Scientist: The target is a sulfurtransferase from Gammaproteobacteria: MAVERDPDGYLMDPDDWNREMACLMASEWNNLTLTDEHFAIIEFMRSWFVEHQIVPDVRDVTKHLTETTDMTKKQAKQYLFELFPHGYMQQACQVAGMRRPRAWSVG

The starting design is an 86-residue minibinder: MSKKALYFIKSLLFSMLWDQIDDEDEADRIMEKIARDILREGTNERTVRRIIYYYFGKVKGVTESEMEYAVSEVIREIRLDEAAQQ

Predicted complex (target, then binder):
């Protein structure tokens, strides 16, 4: 039942992701508790990855927020930092299970 | 370097700079300079590290750990791109 993670804590296989795994990874970041608002961002990012085969640029996420809410771009940035205080690339991407797969040498 | 790999590298660098820089246009300009220099000077690890340290090192709040993360991820993408072209 062990899920493989790289030395930096990223999932080795994005298909191992589920909400329980996301909550586990979030708790490692100073006990971040994921809410429905967090999962809305995470699931957008995962859908983006499925469609485009690349991790969304943070601008793709802020554009999504400005298009689906009344937020300005500045408000969307504040919102993302409220949800993910350690930043988009390191915290949000990790919790979303977003990293390109790579082959590992097994020693 | 393929267009896809370059796009990913730019997105990674921009997103990291975005975390540290309030002015989105400044983050974009720094990202573009890094990409330009990598394409112009070479994609080996020593060159990529030098370029990233030069630009990220000027950004207030960027730690050495973050610079090493950026180097690692850029090199990882370059290596994946090279493997895909074989």
């Amino acid at each position: 039942m062990a899920v493989e993670r790289d030395p930096d804590g990223y999932l080795m296989d994005p298909d191992d992701w589920n909400r329980e795994m996301a909550c586990l990874m979030a708790s490692e970041w100073n006990n971040l508790t994921l809410t429905d608002e967090h999962f809305a961002i995470i699931e957008f990012m995962r859908s983006w990855f499925v469609e485009h085969q690349i991790v969304p640029d943070v601008r793709d996420v802020t554009k999504h927020l400005t298009e689906t809410t009344d937020m300005t771009k500045k408000q969307a940035k504040q919102y993302l930092f409220e949800l993910f205080p350690h930043g988009y690339m390191q915290q949000a991407c990790q919790v979303a299970g977003m990293r390109r797969p790579r082959a590992w040498s097994v020693g | 370097m393929s267009k896809k790999a370059l796009y990913f590298i730019k997105s990674l660098l921009f997103s990291m700079l975005w975390d540290q820089i309030d002015d989105e246009d400044e983050a974009d300009r720094i990202m573009e300079k890094i990409a330009r220099d990598i394409l112009r000077e070479g994609t080996n690890e020593r060159t990529v590290r030098r370029i990233i340290y030069y630009y990220f090192g000027k950004v207030k709040g960027v730690t050495e750990s973050e610079m090493e993360y950026a180097v690692s991820e850029v090199i990882r993408e370059i290596r994946l791109d090279e493997a895909a072209q074989q």

How does it sit?

Colleague: Mostly through helix 1, whose F14, S15 and W18 gather around target V58, with D19 against target F81. In helix 2, E24 and D28 form salt bridges with target K73 and R59, while helix 4 meets the target's R99 to R102 loop. All structures and outcomes here are computer predictions, not measurements.

Scientist: Does binding survive M31I intact?

Colleague: No, it is predicted to weaken. M31, in helix 2, grazes target R59, and isoleucine loses that touch. So faint a contact hardly explains the drop.

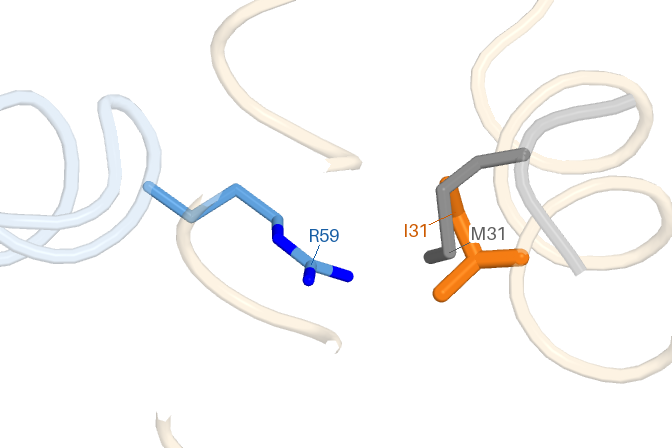
M31I near target R59, with the old side chain gray, the new one orange and target residues blue. Here and below, any dashes link polar atoms that lie close in one sampled model; the text follows the consensus of the predictions, so the two can differ.

Scientist: Does D19R strengthen or weaken the complex?

Colleague: It greatly strengthens the modelled complex and becomes the incumbent. This helix 1 position stays against target F81, but its hydrogen bond moves from the target backbone at Y88 to P85. Binder W18 also gains target R59. Arginine's long chain and hydrogen-donating tip probably suit an aromatic ring with backbone carbonyls nearby.

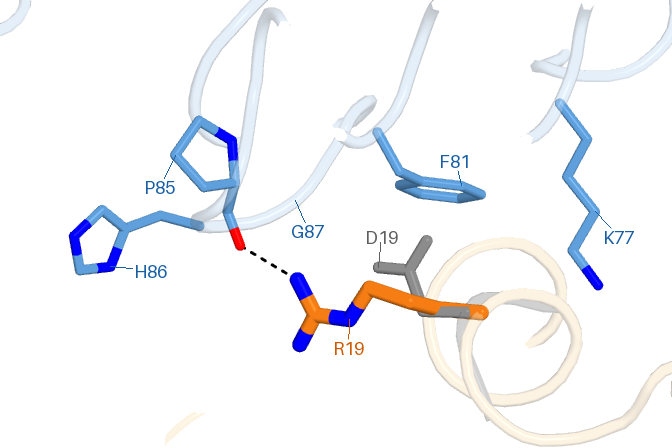
D19R near target F81 and P85, with the old binder laid onto the new pose.

Scientist: Does F8W/A83V improve binding, or is it a liability?

Colleague: It improves predicted binding, and both mutations carry forward. In helix 1, tryptophan keeps phenylalanine's contact with target M89 and adds R99, while position 83 in helix 4 makes no lasting contact either way. The larger ring is the likelier cause, though this variant cannot separate them.

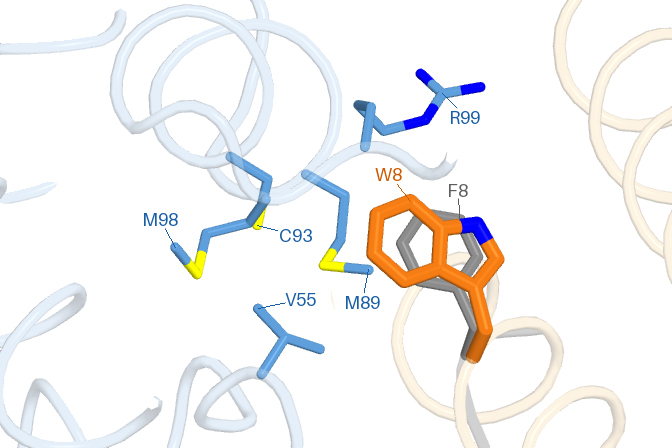
F8W near target M89 and R99.

Scientist: Is K4E/Y7H/Q20K/E77V likely to hurt the interaction?

Colleague: No, it should help, and it becomes the incumbent. In helix 1, E4 trades a glancing touch on target Q53 for contact with P101. H7 keeps target I54 and the hydrogen bond to V55's backbone, losing the one to D57, while position 20 stays uninvolved. In helix 4, V77 gives up a salt bridge to target R100. Binder E73 and R76 lose bridges too, but W8 gains target Y10, R100 and P101. Better packing may outweigh the lost charge pairs, with no single mutation earning the credit.

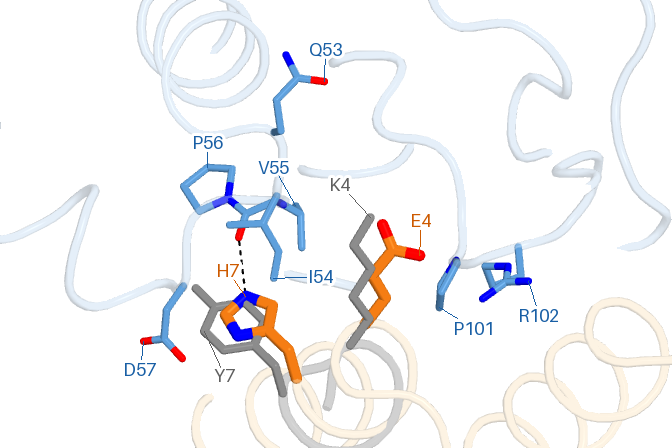
Y7H and K4E near target I54, V55 and P101.

Scientist: How would you characterise the impact of F14I/R19F/D81T/A84L on the bound state?

Colleague: The modelled state is strongly destabilised. In helix 1, I14 loses target V58, and F19 keeps F81 but cannot hydrogen-bond to P85. Binder S11 also loses its bond to target D57. In helix 4, T81 settles against target P101 and R102 as L84 leaves R102. The helix 1 losses plausibly dominate.

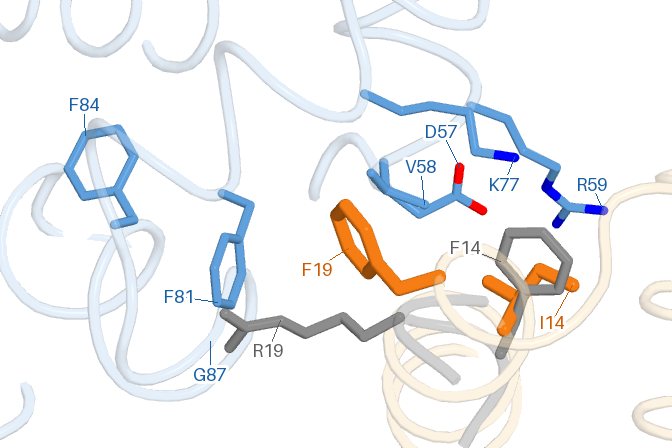
R19F and F14I near target V58, R59 and F81.

Scientist: Could R76K give the binder a tighter hold?

Colleague: No, the predicted hold stays similar, so R76 remains. Lysine keeps this helix 4 position's salt bridge to target D8, shedding some packing and a like-charge encounter with target R100. Those changes may cancel.

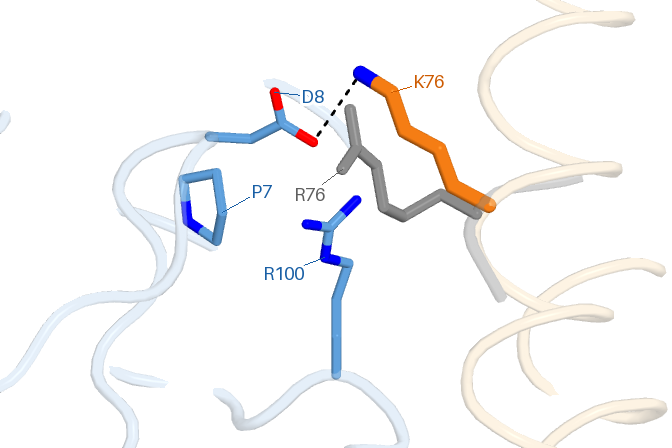
R76K near target D8 and R100.

Scientist: Does binding survive D28E intact?

Colleague: Yes, intact in the model, and the incumbent stands. Either acid bridges from helix 2 to target R59, whose flexibility probably accommodates the extra length.

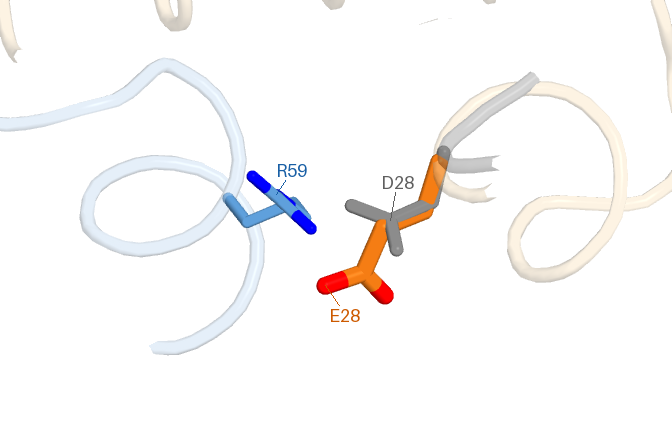
D28E near target R59.

Scientist: Does T43R strengthen or weaken the complex?

Colleague: Neither, by prediction, so it is not kept. Neither residue at this loop position engages the target.

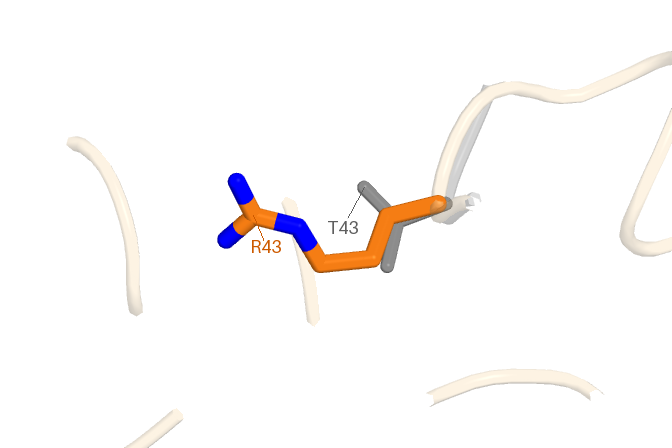
T43R, with no target residue close enough to draw.

Scientist: Does A35V improve binding, or is it a liability?

Colleague: It is predicted to be neutral, and A35 stays. The added bulk sits in helix 2, away from the interface.

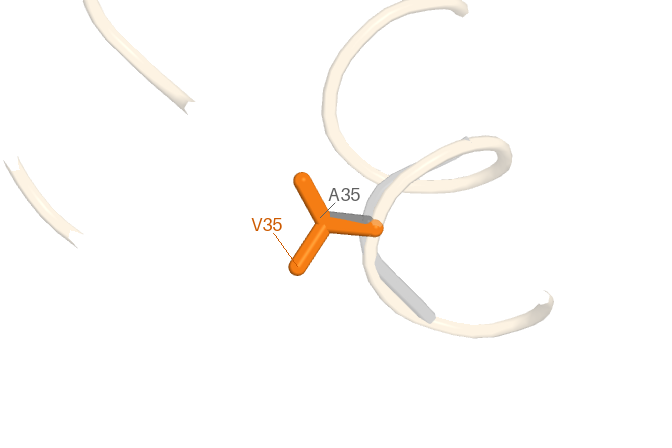
A35V, with no target residue close enough to draw.

Scientist: Is S15W likely to hurt the interaction?

Colleague: Yes, the model expects it to hurt badly. Serine in helix 1 touches target V58, and tryptophan adds F81 and Y88, but binder R19 loses its P85 hydrogen bond and binder E73 its salt bridge to target R100. The ring probably crowds the site, displacing contacts worth more than those it adds.

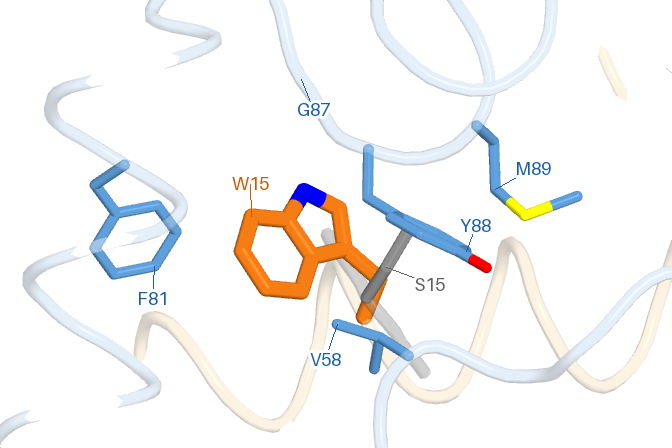
S15W near target V58, F81 and Y88.

Scientist: What is the impact of E4L/L12R/F14Q/M31Q on the bound state?

Colleague: It is severely destabilised in the prediction, with no reliable placement of the binder. In the incumbent, helix 1's E4 meets target P101, L12 meets M89, and F14 meets V58 and R59, while M31 in helix 2 brushes R59. Making hydrophobic positions polar may be responsible, but there are no trustworthy new contacts to inspect.

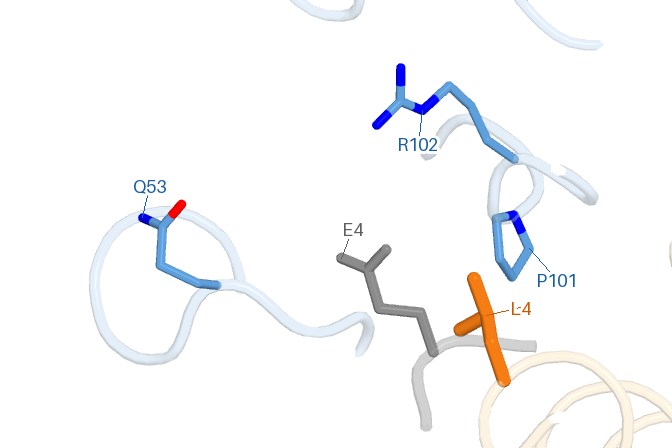
E4L near target Q53, P101 and R102.

Scientist: Could F14M/E24D give a tighter hold?

Colleague: No, the computed hold is much looser. M14 in helix 1 loses target V58. D24 in helix 2 bridges to target K73 and K77 but leaves R59. Binder S11, S15 and W18 lose contacts too. As in the variant containing F14I, removing the ring may unsettle its neighbours, though neither variant isolates it.

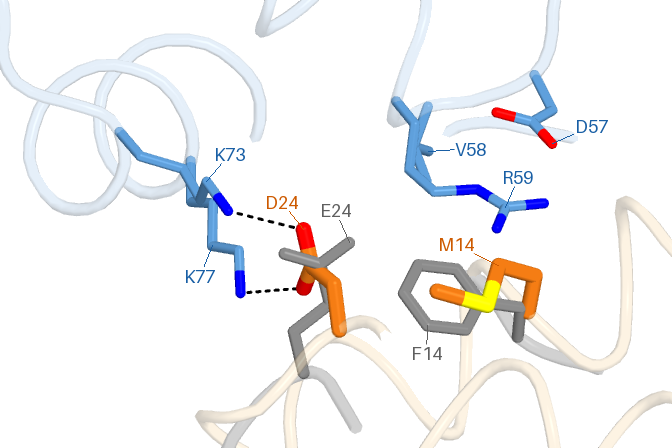
E24D and F14M near target V58, R59, K73 and K77.

Scientist: Does binding survive E32Q/K33R intact?

Colleague: Yes, predicted binding is about the same, and the incumbent stays. Both helix 2 positions lack lasting target contacts before and after.

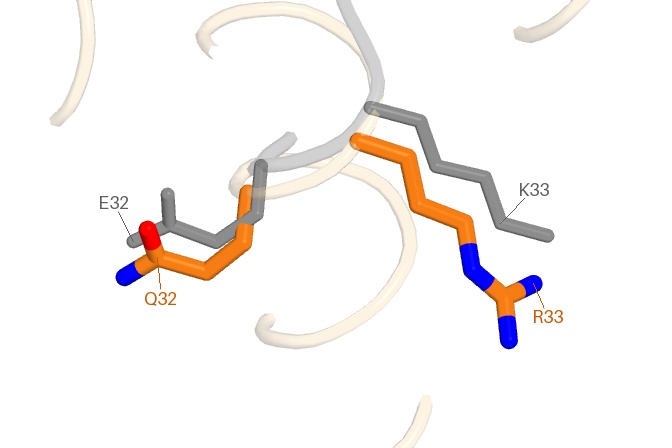
E32Q and K33R, with no target residue close enough to draw.

Scientist: Does W8F strengthen or weaken the complex?

Colleague: It weakens the modelled complex. Phenylalanine in helix 1 retains target M89 and R100 but loses Y10, V55, R99 and P101. This reversal isolates tryptophan's contribution, suggesting the pocket needs the broader ring.

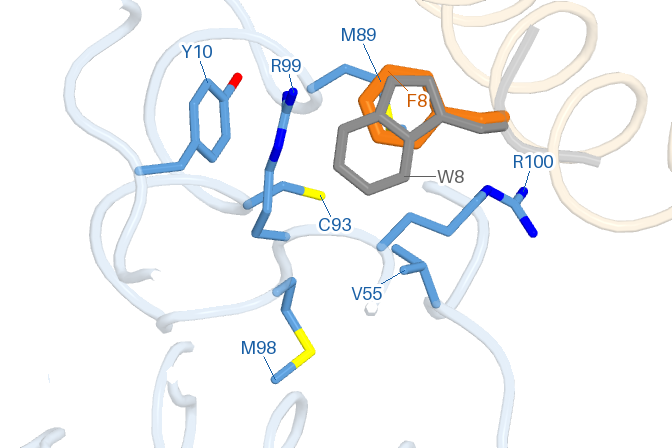
W8F near target Y10, V55, M89, R99 and R100.

Scientist: Does E4F/R19W/R76Q/A84Y improve binding, or is it a liability?

Colleague: It is a large predicted liability. In helix 1, F4 shifts from target P101 to I54, and W19 keeps F81 without the P85 hydrogen bond. In helix 4, Q76 loses the salt bridge to target D8, while Y84 adds target V106 alongside R102. The extra aromatic surface apparently cannot replace the polar links.

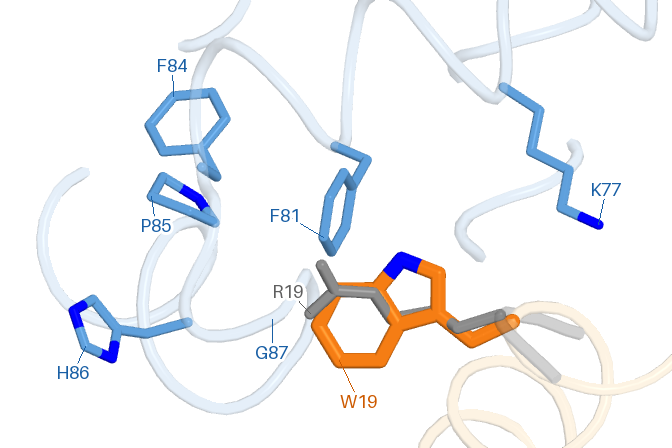
R19W near target F81 and P85.

Scientist: Is S15V/W18Y/D22N/R76Y likely to hurt the interaction?

Colleague: Yes, the predicted harm is large. In helix 1, V15 adds target M89, but Y18 keeps only K77, losing V58, R59, T62, K73 and the backbone hydrogen bond. Loop residue N22 loses a faint touch on target K77, and Y76 in helix 4 trades the bridge to target D8 for a hydrogen bond to R100. Losing W18's reach is my main suspect, though unproven.

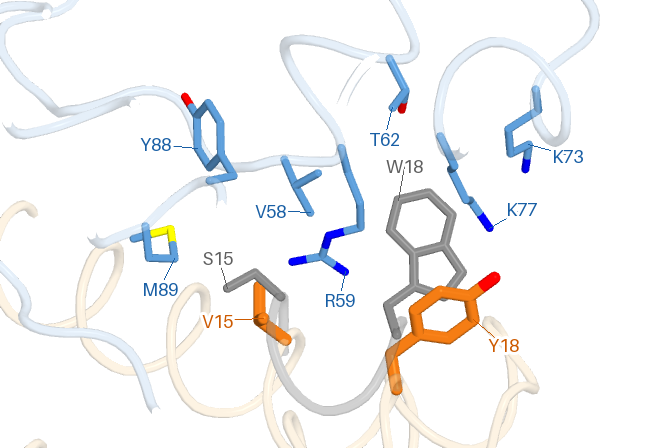
W18Y and S15V near target V58, R59, T62, K77 and M89.

Scientist: How does M16Q/R19H affect the bound state?

Colleague: The computed state is destabilised. In helix 1, position 16 skims target Q90 either way, while H19 keeps F81 but loses the P85 hydrogen bond, perhaps being too short. Binder S15 also leaves target V58, and binder E73 loses its bridge to target R100.

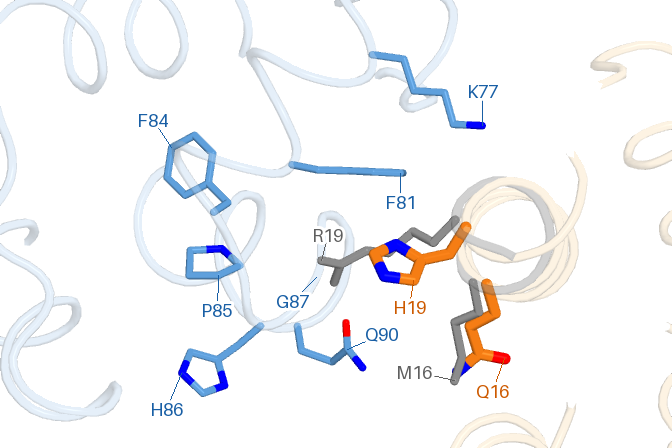
R19H and M16Q near target F81, P85 and Q90.

Scientist: Could H7V give a tighter hold?

Colleague: No, a looser one is predicted. Valine in helix 1 still meets target I54, but its side chain cannot hydrogen-bond to V55's backbone. That bond, which tyrosine also makes, probably matters.

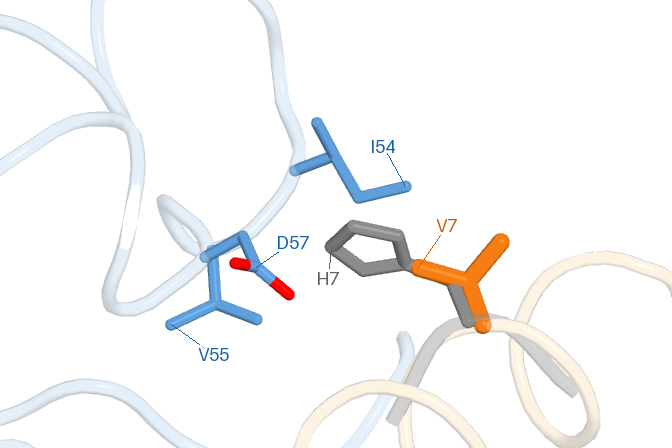
H7V near target I54 and V55.

Scientist: Does binding survive E24P/V77A intact?

Colleague: No, it weakens in the model. P24 in helix 2 loses the salt bridge to target K73 and the contact with R59, which binder W18 also leaves. A77 in helix 4 swaps faint touches on target R100 and P101 for contact with W104. The missing acid is a plausible cause, though the mutations come together.

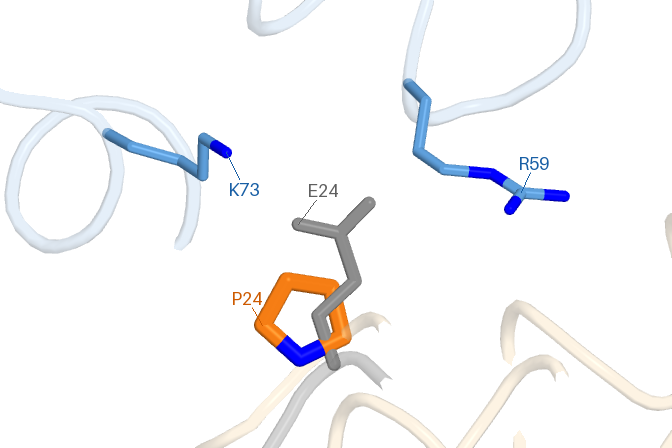
E24P near target R59 and K73.

Scientist: Which design is best overall?

Colleague: The one carrying K4E/Y7H/F8W/D19R/Q20K/E77V/A83V, predicted to bind far better than the start, with a confidently modelled interface: MSKEALHWIKSLLFSMLWRKIDDEDEADRIMEKIARDILREGTNERTVRRIIYYYFGKVKGVTESEMEYAVSEVIRVIRLDEVAQQ

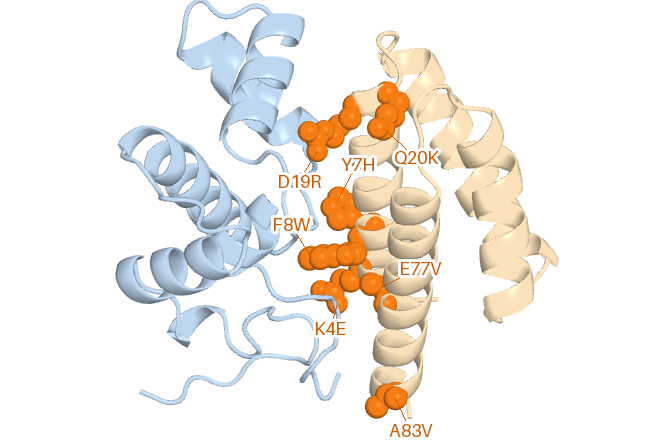
The final complex, with the target pale blue, the binder pale orange and side chains that differ from the start as orange spheres.

Scientist: What does this target want from a binder?

Colleague: The predictions favor helix 1 as the anchor. The clearest evidence supports arginine at 19, lying against target F81 and bonding to P85's backbone, and tryptophan at 8, between target M89 and the R99 to P101 loop. Position 7 seems to need a hydrogen-bonding side chain for target V55, and 15 a small one. F14 and W18 look worth keeping around target V58 and R59, although they only change alongside other mutations.

Around that core, the predictions favor glutamate at 24 for target K73, either acid at 28 for target R59, and a positive charge at 76 for target D8. Mutations away from the interface offer little on their own. Avoid replacing M31 with isoleucine, shrinking the aromatic anchors, crowding position 15, or trading polar links for bulk.